A loop tryptophan is the most distinctive residue of the binding site on this target, a bacterial cyclophilin-like domain-containing protein. A 92-residue minibinder met it with two helices and the loop between them. All structures and binding verdicts here come from computation, with no experiment behind them.

Target: MRIKISHNENIIKIRLDDNESSKSLYEQLPFSVKIEDYASIEKIFYPPKKLSIKNSPDGYQAKAGDVTYYAPWGDVAIFYKGFSYADKLIRLGEITEGRDVLKKLEGVEVVVEKDEISN

Starting binder: QVLRASAKNKELAYEALYELRRYAPEPTEAVREAMKELQAAIKEGVGVAEVEVDLDGDGKNDLVTLEQQASGRVTLTIQYADGTQVEISRQQ

The two are predicted to dock like this:
Amino acid sequence: MRIKISHNENIIKIRLDDNESSKSLYEQLPFSVKIEDYASIEKIFYPPKKLSIKNSPDGYQAKAGDVTYYAPWGDVAIFYKGFSYADKLIRLGEITEGRDVLKKLEGVEVVVEKDEISN
Amino acid sequence: QVLRASAKNKELAYEALYELRRYAPEPTEAVREAMKELQAAIKEGVGVAEVEVDLDGDGKNDLVTLEQQASGRVTLTIQYADGTQVEISRQQ
């Protein structure tokens, strides 16, 4: 499962892992949401519906480029720094392209959609 | 010169701010604004900052106090409207 996040010419491409939480995000696409910084570590947005947390681990140690879900708040969190403390995070996948533009996306509305290859 | 909070102090304060979300069961608009205010205070390296916000969603404002000490101690204190108190602290 591949998705992209876009605002004007800025594009971020993500590969989603094959898990329940990632599938529940993928099935909601496309949507538009505001993306914002949190704690100078990550960018967050709120999908229209909360994701499934079935069979998720207790926590995760995020690294730069990880795409995650913070279950208590129901936000997708995209990390641009490593973080040594990451309780109640679920890894959804990782950025494959556009990591450089992530920090430019502040307080703007982004389109999140499936990034499918077709002939 | 190192005249503001060190990079390590700011990292500890950001970690405490991240943990503060455990005490806010929903990301209401008021809670998100309070978190941005605390984040700005951390970035500026202020010694003490306070916000009033209904953190736990009971309809009454709680008091959240950030303290960054020269000793390398960082504290976030939540004083709930019912008088109970929670402390999140980090030390270099």

That tryptophan, Trp73, shared the site with the target's Tyr38, Tyr46, Tyr70 and Phe83, and with the acidic Glu42 and Asp75. Each step below altered the parent, meaning the best binder up to that point.

## Step 1: Y14N and R21K

In binder helix 1, Tyr14 lay against target Ala39 and hydrogen-bonded to Ser40. Arg21 sat among target Tyr38, Tyr70 and Trp73, forming salt bridges to Glu42 and Asp75. Together, Y14N and R21K were a large predicted improvement and became the parent.

Asn14 touched only Ala39, Lys21 kept arginine's partners, and binder Tyr18 and Ala24 gained packing against target Glu42 and Trp73, respectively. This step alone could not divide the credit.

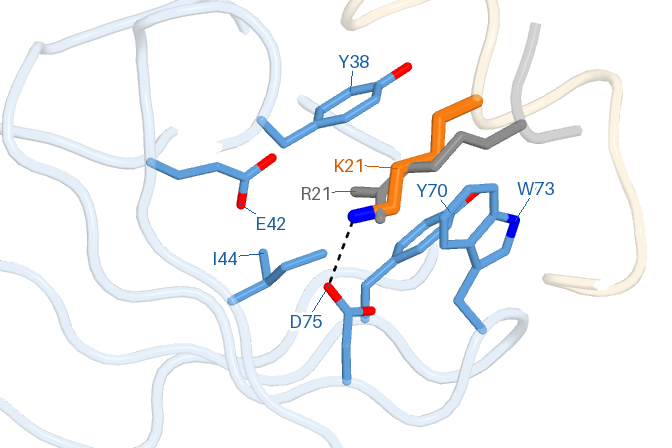
R21K, with the old side chain gray, the new one orange, and target residues including Tyr38, Glu42, Trp73 and Asp75 blue. Only one of the repeated predictions is pictured each time, with dashes for its possible hydrogen bonds; some don't hold up in repeat predictions, and the text doesn't count them.

## Step 2: N14G

Asn14 rested on target Ala39. The N14G swap decreased predicted affinity. Glycine only grazed target Ala39 and Ile41, so lost packing or a more flexible helix may have been the cost.

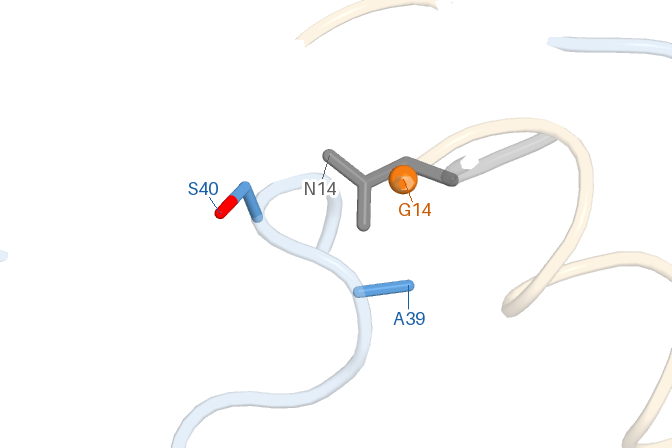
N14G beside target Ala39 and Ser40.

## Step 3: L17F

Leu17, in helix 1, contacted target Tyr38 and Ala39, with a backbone hydrogen bond to Tyr38. With L17F in place, modelled binding was far weaker than the parent's. Those contacts survived, and binder Tyr18 even reached Ala39. The contacts don't explain the drop, though the ring may have been too bulky.

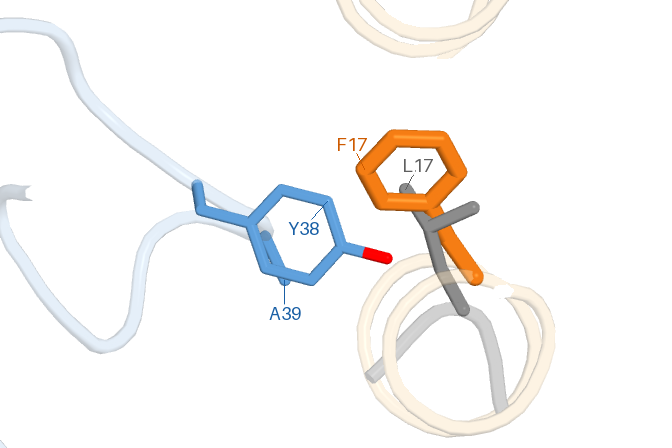
L17F beside target Tyr38 and Ala39.

## Step 4: Y18M

Tyr18, in helix 1, lay against target Tyr38, Ile41, Glu42, Phe79 and Phe83. The Y18M variant was a stronger predicted binder and became the parent. Methionine kept those partners and added target Ala39, probably because a flexible, nonpolar chain suited this largely hydrophobic patch better than a rigid ring.

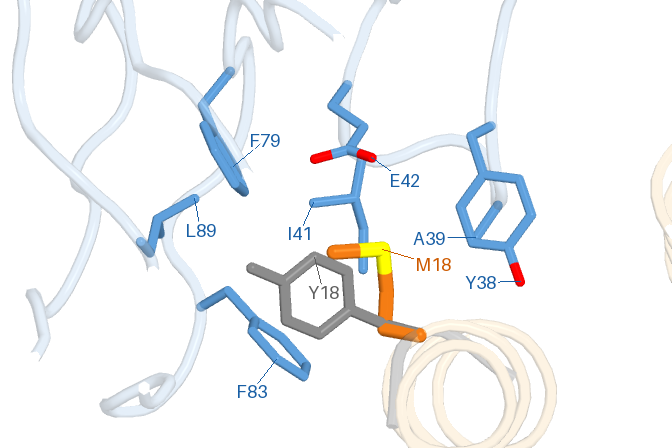
Y18M among target Tyr38, Ile41, Phe79 and Phe83.

## Step 5: E15M and K36N

Glu15, in helix 1, brushed target Phe83. Lys36, in helix 2, paired with target Glu36 near the like-charged Lys34. According to the model, E15M with K36N decreased binding.

Met15 only skimmed target Ile41 and Phe83, and Asn36 had no lasting contact. Losing the salt bridge may have outweighed any relief from repulsion, but neither swap was tested alone.

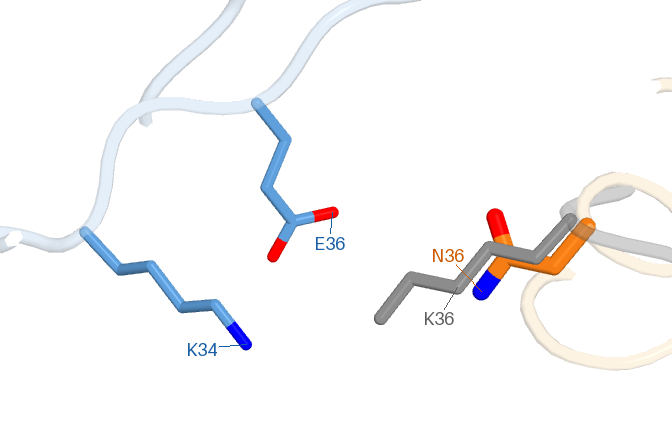
K36N near target Lys34 and Glu36.

## Step 6: E19S

Glu19, in helix 1, had no consistent contact with the target. E19S was a predicted impairment. Serine made none either, so the cause may have been indirect, such as its lower tendency to form a helix.

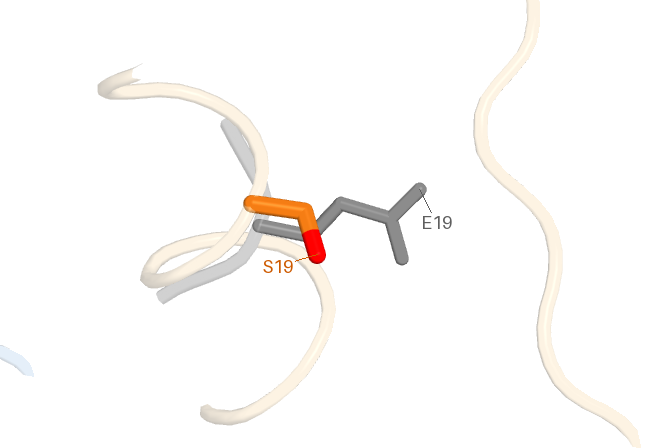
E19S, with no target residue close enough to draw.

## Step 7: N14Y

N14Y restored the original tyrosine where Asn14 touched target Ala39. The swap lowered computed affinity. Tyrosine reached Ala39 and Ser40 without its earlier hydrogen bond, while binder Ala24 lost its packing against target Trp73. The larger residue may have shifted how the binder sat.

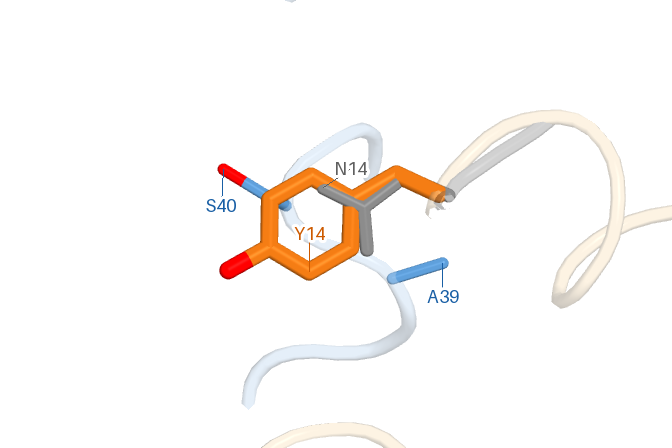
N14Y beside target Ala39 and Ser40.

## Step 8: P27A

Pro27, in the loop between the helices, leaned on target Tyr46 and Trp73. With P27A in place, predicted binding was stronger, and the swap was kept. Alanine touched the same rings, so I suspect its small size or freer backbone let the loop settle better.

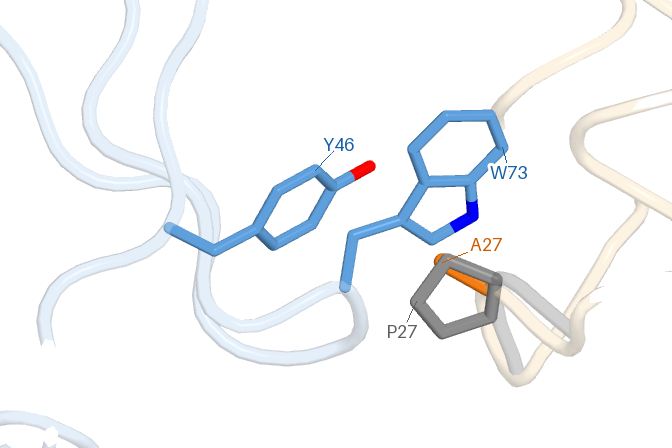
P27A against target Tyr46 and Trp73.

## Step 9: V2L, E26A and G57L

Of these binder loop positions, Glu26 grazed target Pro72 and Trp73, while Val2 and Gly57 had no regular contact. The V2L, E26A and G57L variant was a stronger binder in the model, and all three were carried forward.

The contacts were unchanged and don't explain the gain, which can't be assigned to any one swap.

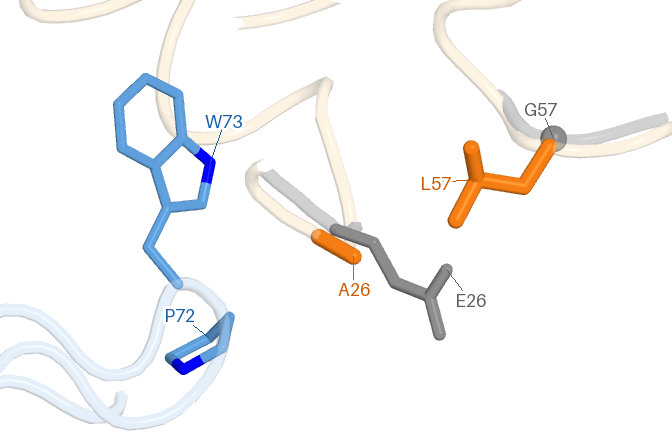
E26A and G57L, with target Pro72 and Trp73.

## Step 10: N14T

Asn14 still rested on target Ala39. According to the model, N14T decreased binding. Threonine hydrogen-bonded to the Ala39 backbone and added target Ile41, but binder Glu15 and Val31 lost their packing against target Phe83 and Trp73, respectively. The local gain apparently came at the expense of fit elsewhere.

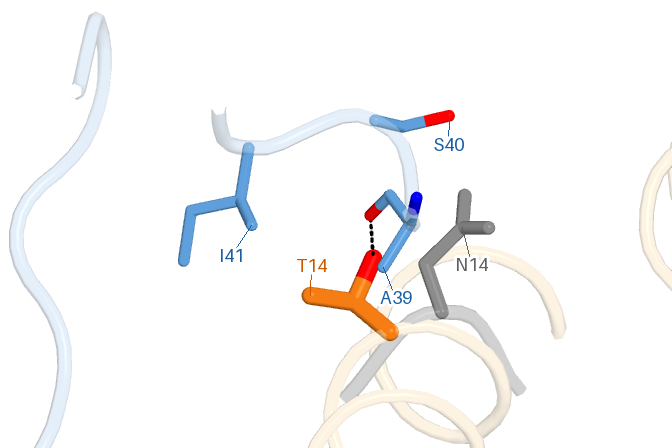
N14T beside target Ala39, Ser40 and Ile41.

## Step 11: A27L

Ala27 sat against target Tyr46 and Trp73. A27L was a large predicted impairment. Leucine touched both rings and binder Arg32 gained a salt bridge to target Glu36, but binder Val31 came away from Trp73. The extra bulk probably displaced helix 2.

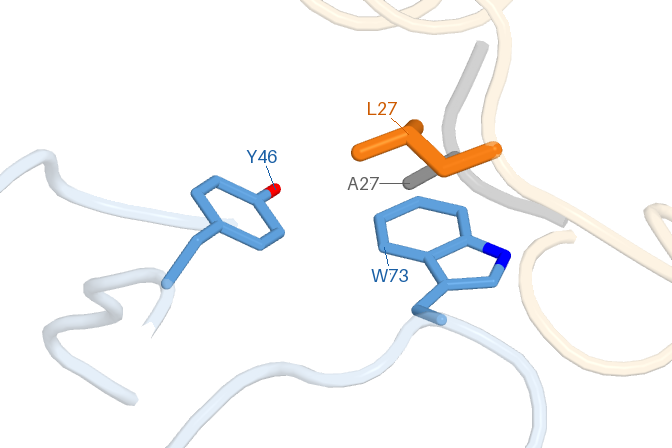
A27L against target Tyr46 and Trp73.

## Step 12: K21R

Lys21 bridged target Glu42 and Asp75 from among Tyr38, Tyr70 and Trp73. The K21R reversal sharply decreased predicted affinity.

Arginine kept the rings and Glu42 but missed Asp75, and binder Leu17 lost packing against target Tyr38. Arginine had reached both acids in the starting design, so lysine's advantage probably lay in how its compact charged tip fitted. This also suggested that R21K had contributed to the first gain.

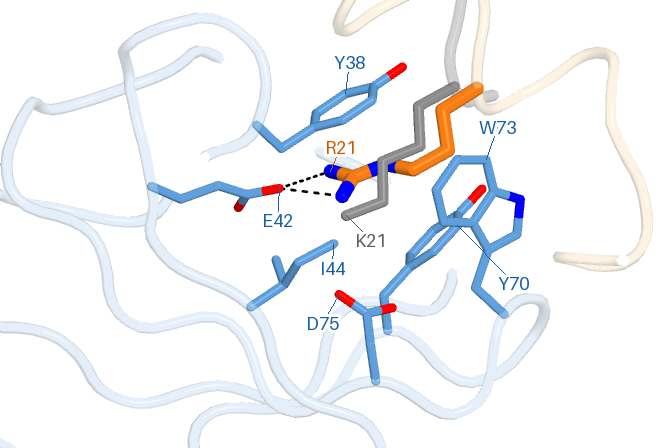
K21R among target Tyr38, Glu42, Tyr70, Trp73 and Asp75.

## Step 13: M18Y

Met18 contacted target Tyr38, Ala39, Ile41, Glu42, Phe79 and Phe83. With M18Y in place, computed binding was weaker than the parent's. Tyrosine lost Tyr38 and Ala39, supporting the idea that methionine adapted better to this patch.

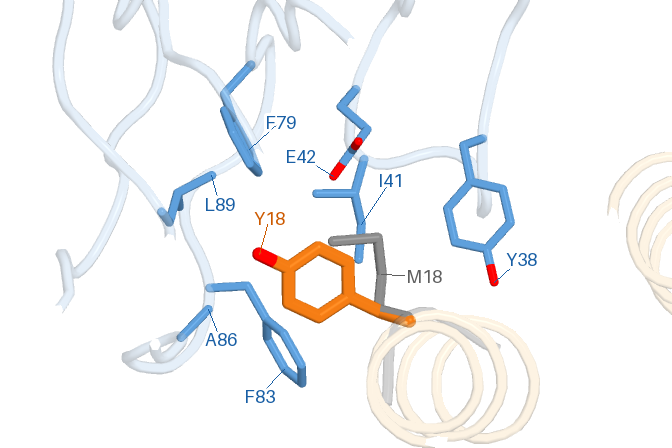
M18Y among target Tyr38, Ile41, Phe79 and Phe83.

## Step 14: V64I

Val64, in binder strand 2, had no persistent target contact. The V64I variant was predicted to bind about as well as the parent, which stayed in place. Isoleucine also stayed off the target, so this conservative swap probably had little to affect.

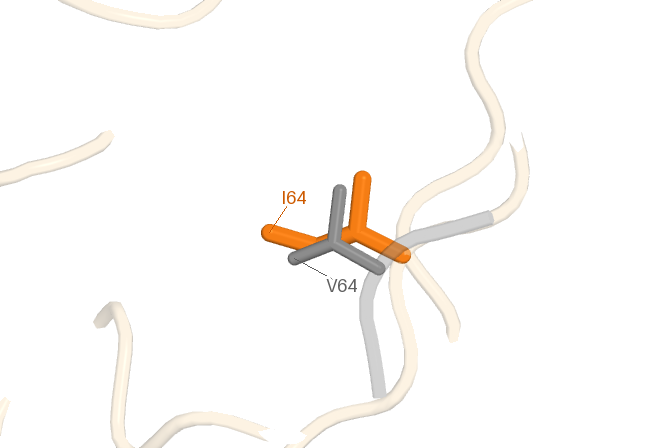
V64I, with no target residue near enough to show.

## Step 15: R22E, A24I and K36Y

Arg22, in helix 1, brushed target Tyr70 and Ala86. Loop residue Ala24 held target Trp73 through packing and a backbone hydrogen bond, and Lys36 paired with target Glu36. In the model, R22E, A24I and K36Y together greatly decreased binding.

The binder could not be placed reliably, leaving no contacts to interpret. Charge reversal, crowding at Trp73 and a lost salt bridge were all possible causes.

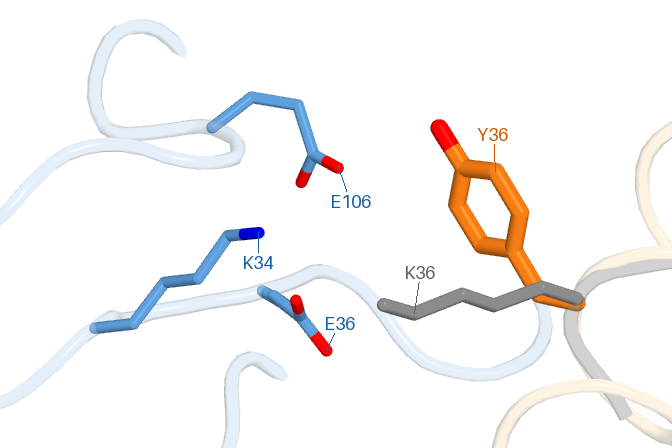
K36Y laid onto the earlier design's pose, near target Lys34, Glu36 and Glu106.

## Step 16: V31M

Val31, in helix 2, pressed against target Trp73. V31M was a predicted impairment. Methionine made only glancing contact with the ring, suggesting that short, branched valine had the more suitable shape.

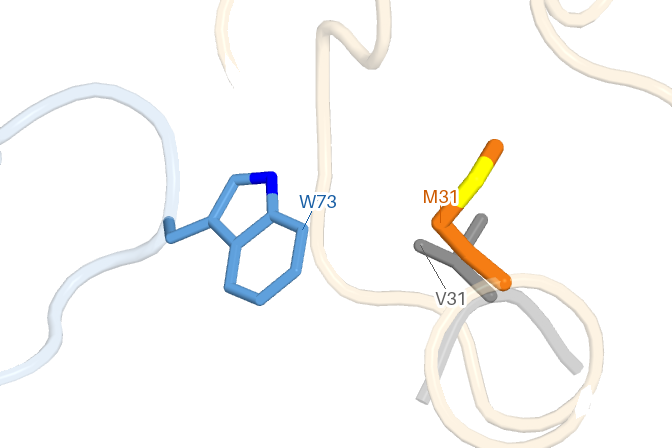
V31M beside target Trp73.

## Step 17: K21T and Q39F

Lys21 paired with target Glu42 and Asp75 amid the aromatic rings. Binder Gln39, in helix 2, touched target Tyr38 and hydrogen-bonded to the backbone of target Ala39. Combining K21T and Q39F greatly reduced predicted affinity.

No trustworthy binding arrangement emerged. Threonine lacks lysine's reach and charge, and phenylalanine lacks glutamine's hydrogen-bonding amide, so either could have been responsible.

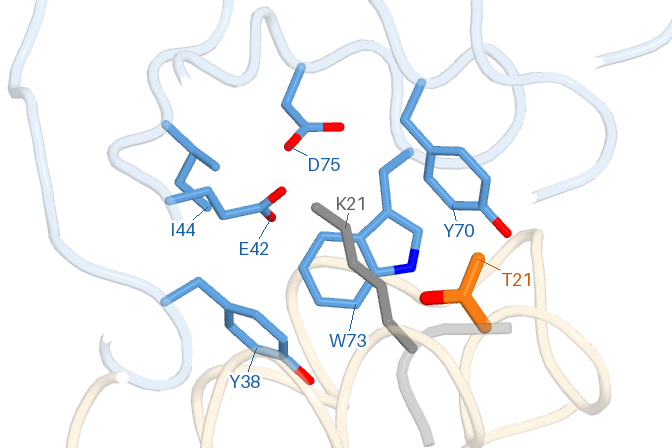
K21T laid onto the earlier design's pose, among target Tyr38, Glu42, Trp73 and Asp75.

## What the predictions favored

The best design came from step 9 and carried V2L, Y14N, Y18M, R21K, E26A, P27A and G57L. It had a confidently modelled interface and far stronger predicted binding than the start.

Final binder: QLLRASAKNKELANEALMELKRYAPAATEAVREAMKELQAAIKEGVGVAEVEVDLDLDGKNDLVTLEQQASGRVTLTIQYADGTQVEISRQQ

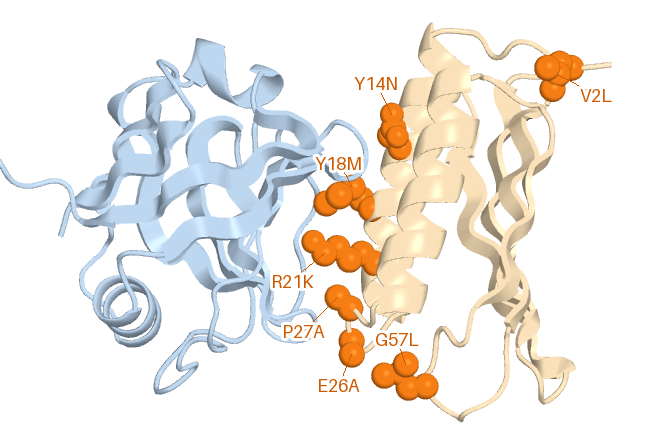
The final complex, with the target pale blue, the binder pale orange and side chains that differ from the start as orange spheres.

The predictions favored lysine at binder position 21, reaching past aromatic rings to target Glu42 and Asp75, and flexible methionine at 18 for the hydrophobic patch. Around target Trp73 they preferred compact side chains, namely binder Ala27 and Val31. Near target Ala39, binder Asn14 beat glycine, threonine and tyrosine, and Leu17 far outdid phenylalanine.

Binder Ala24, Lys36 and Gln39 supplied hydrogen bonds or a salt bridge, but were only changed alongside other residues. Binder Arg32 and Met35 added packing and went untested.

The swaps to avoid, on these predictions, were extra bulk at 17, 27 or 31, arginine at 21, tyrosine at 18 and serine at 19. Added contacts alone were a poor guide, since several predicted losses gained one interaction while loosening the packing around Trp73.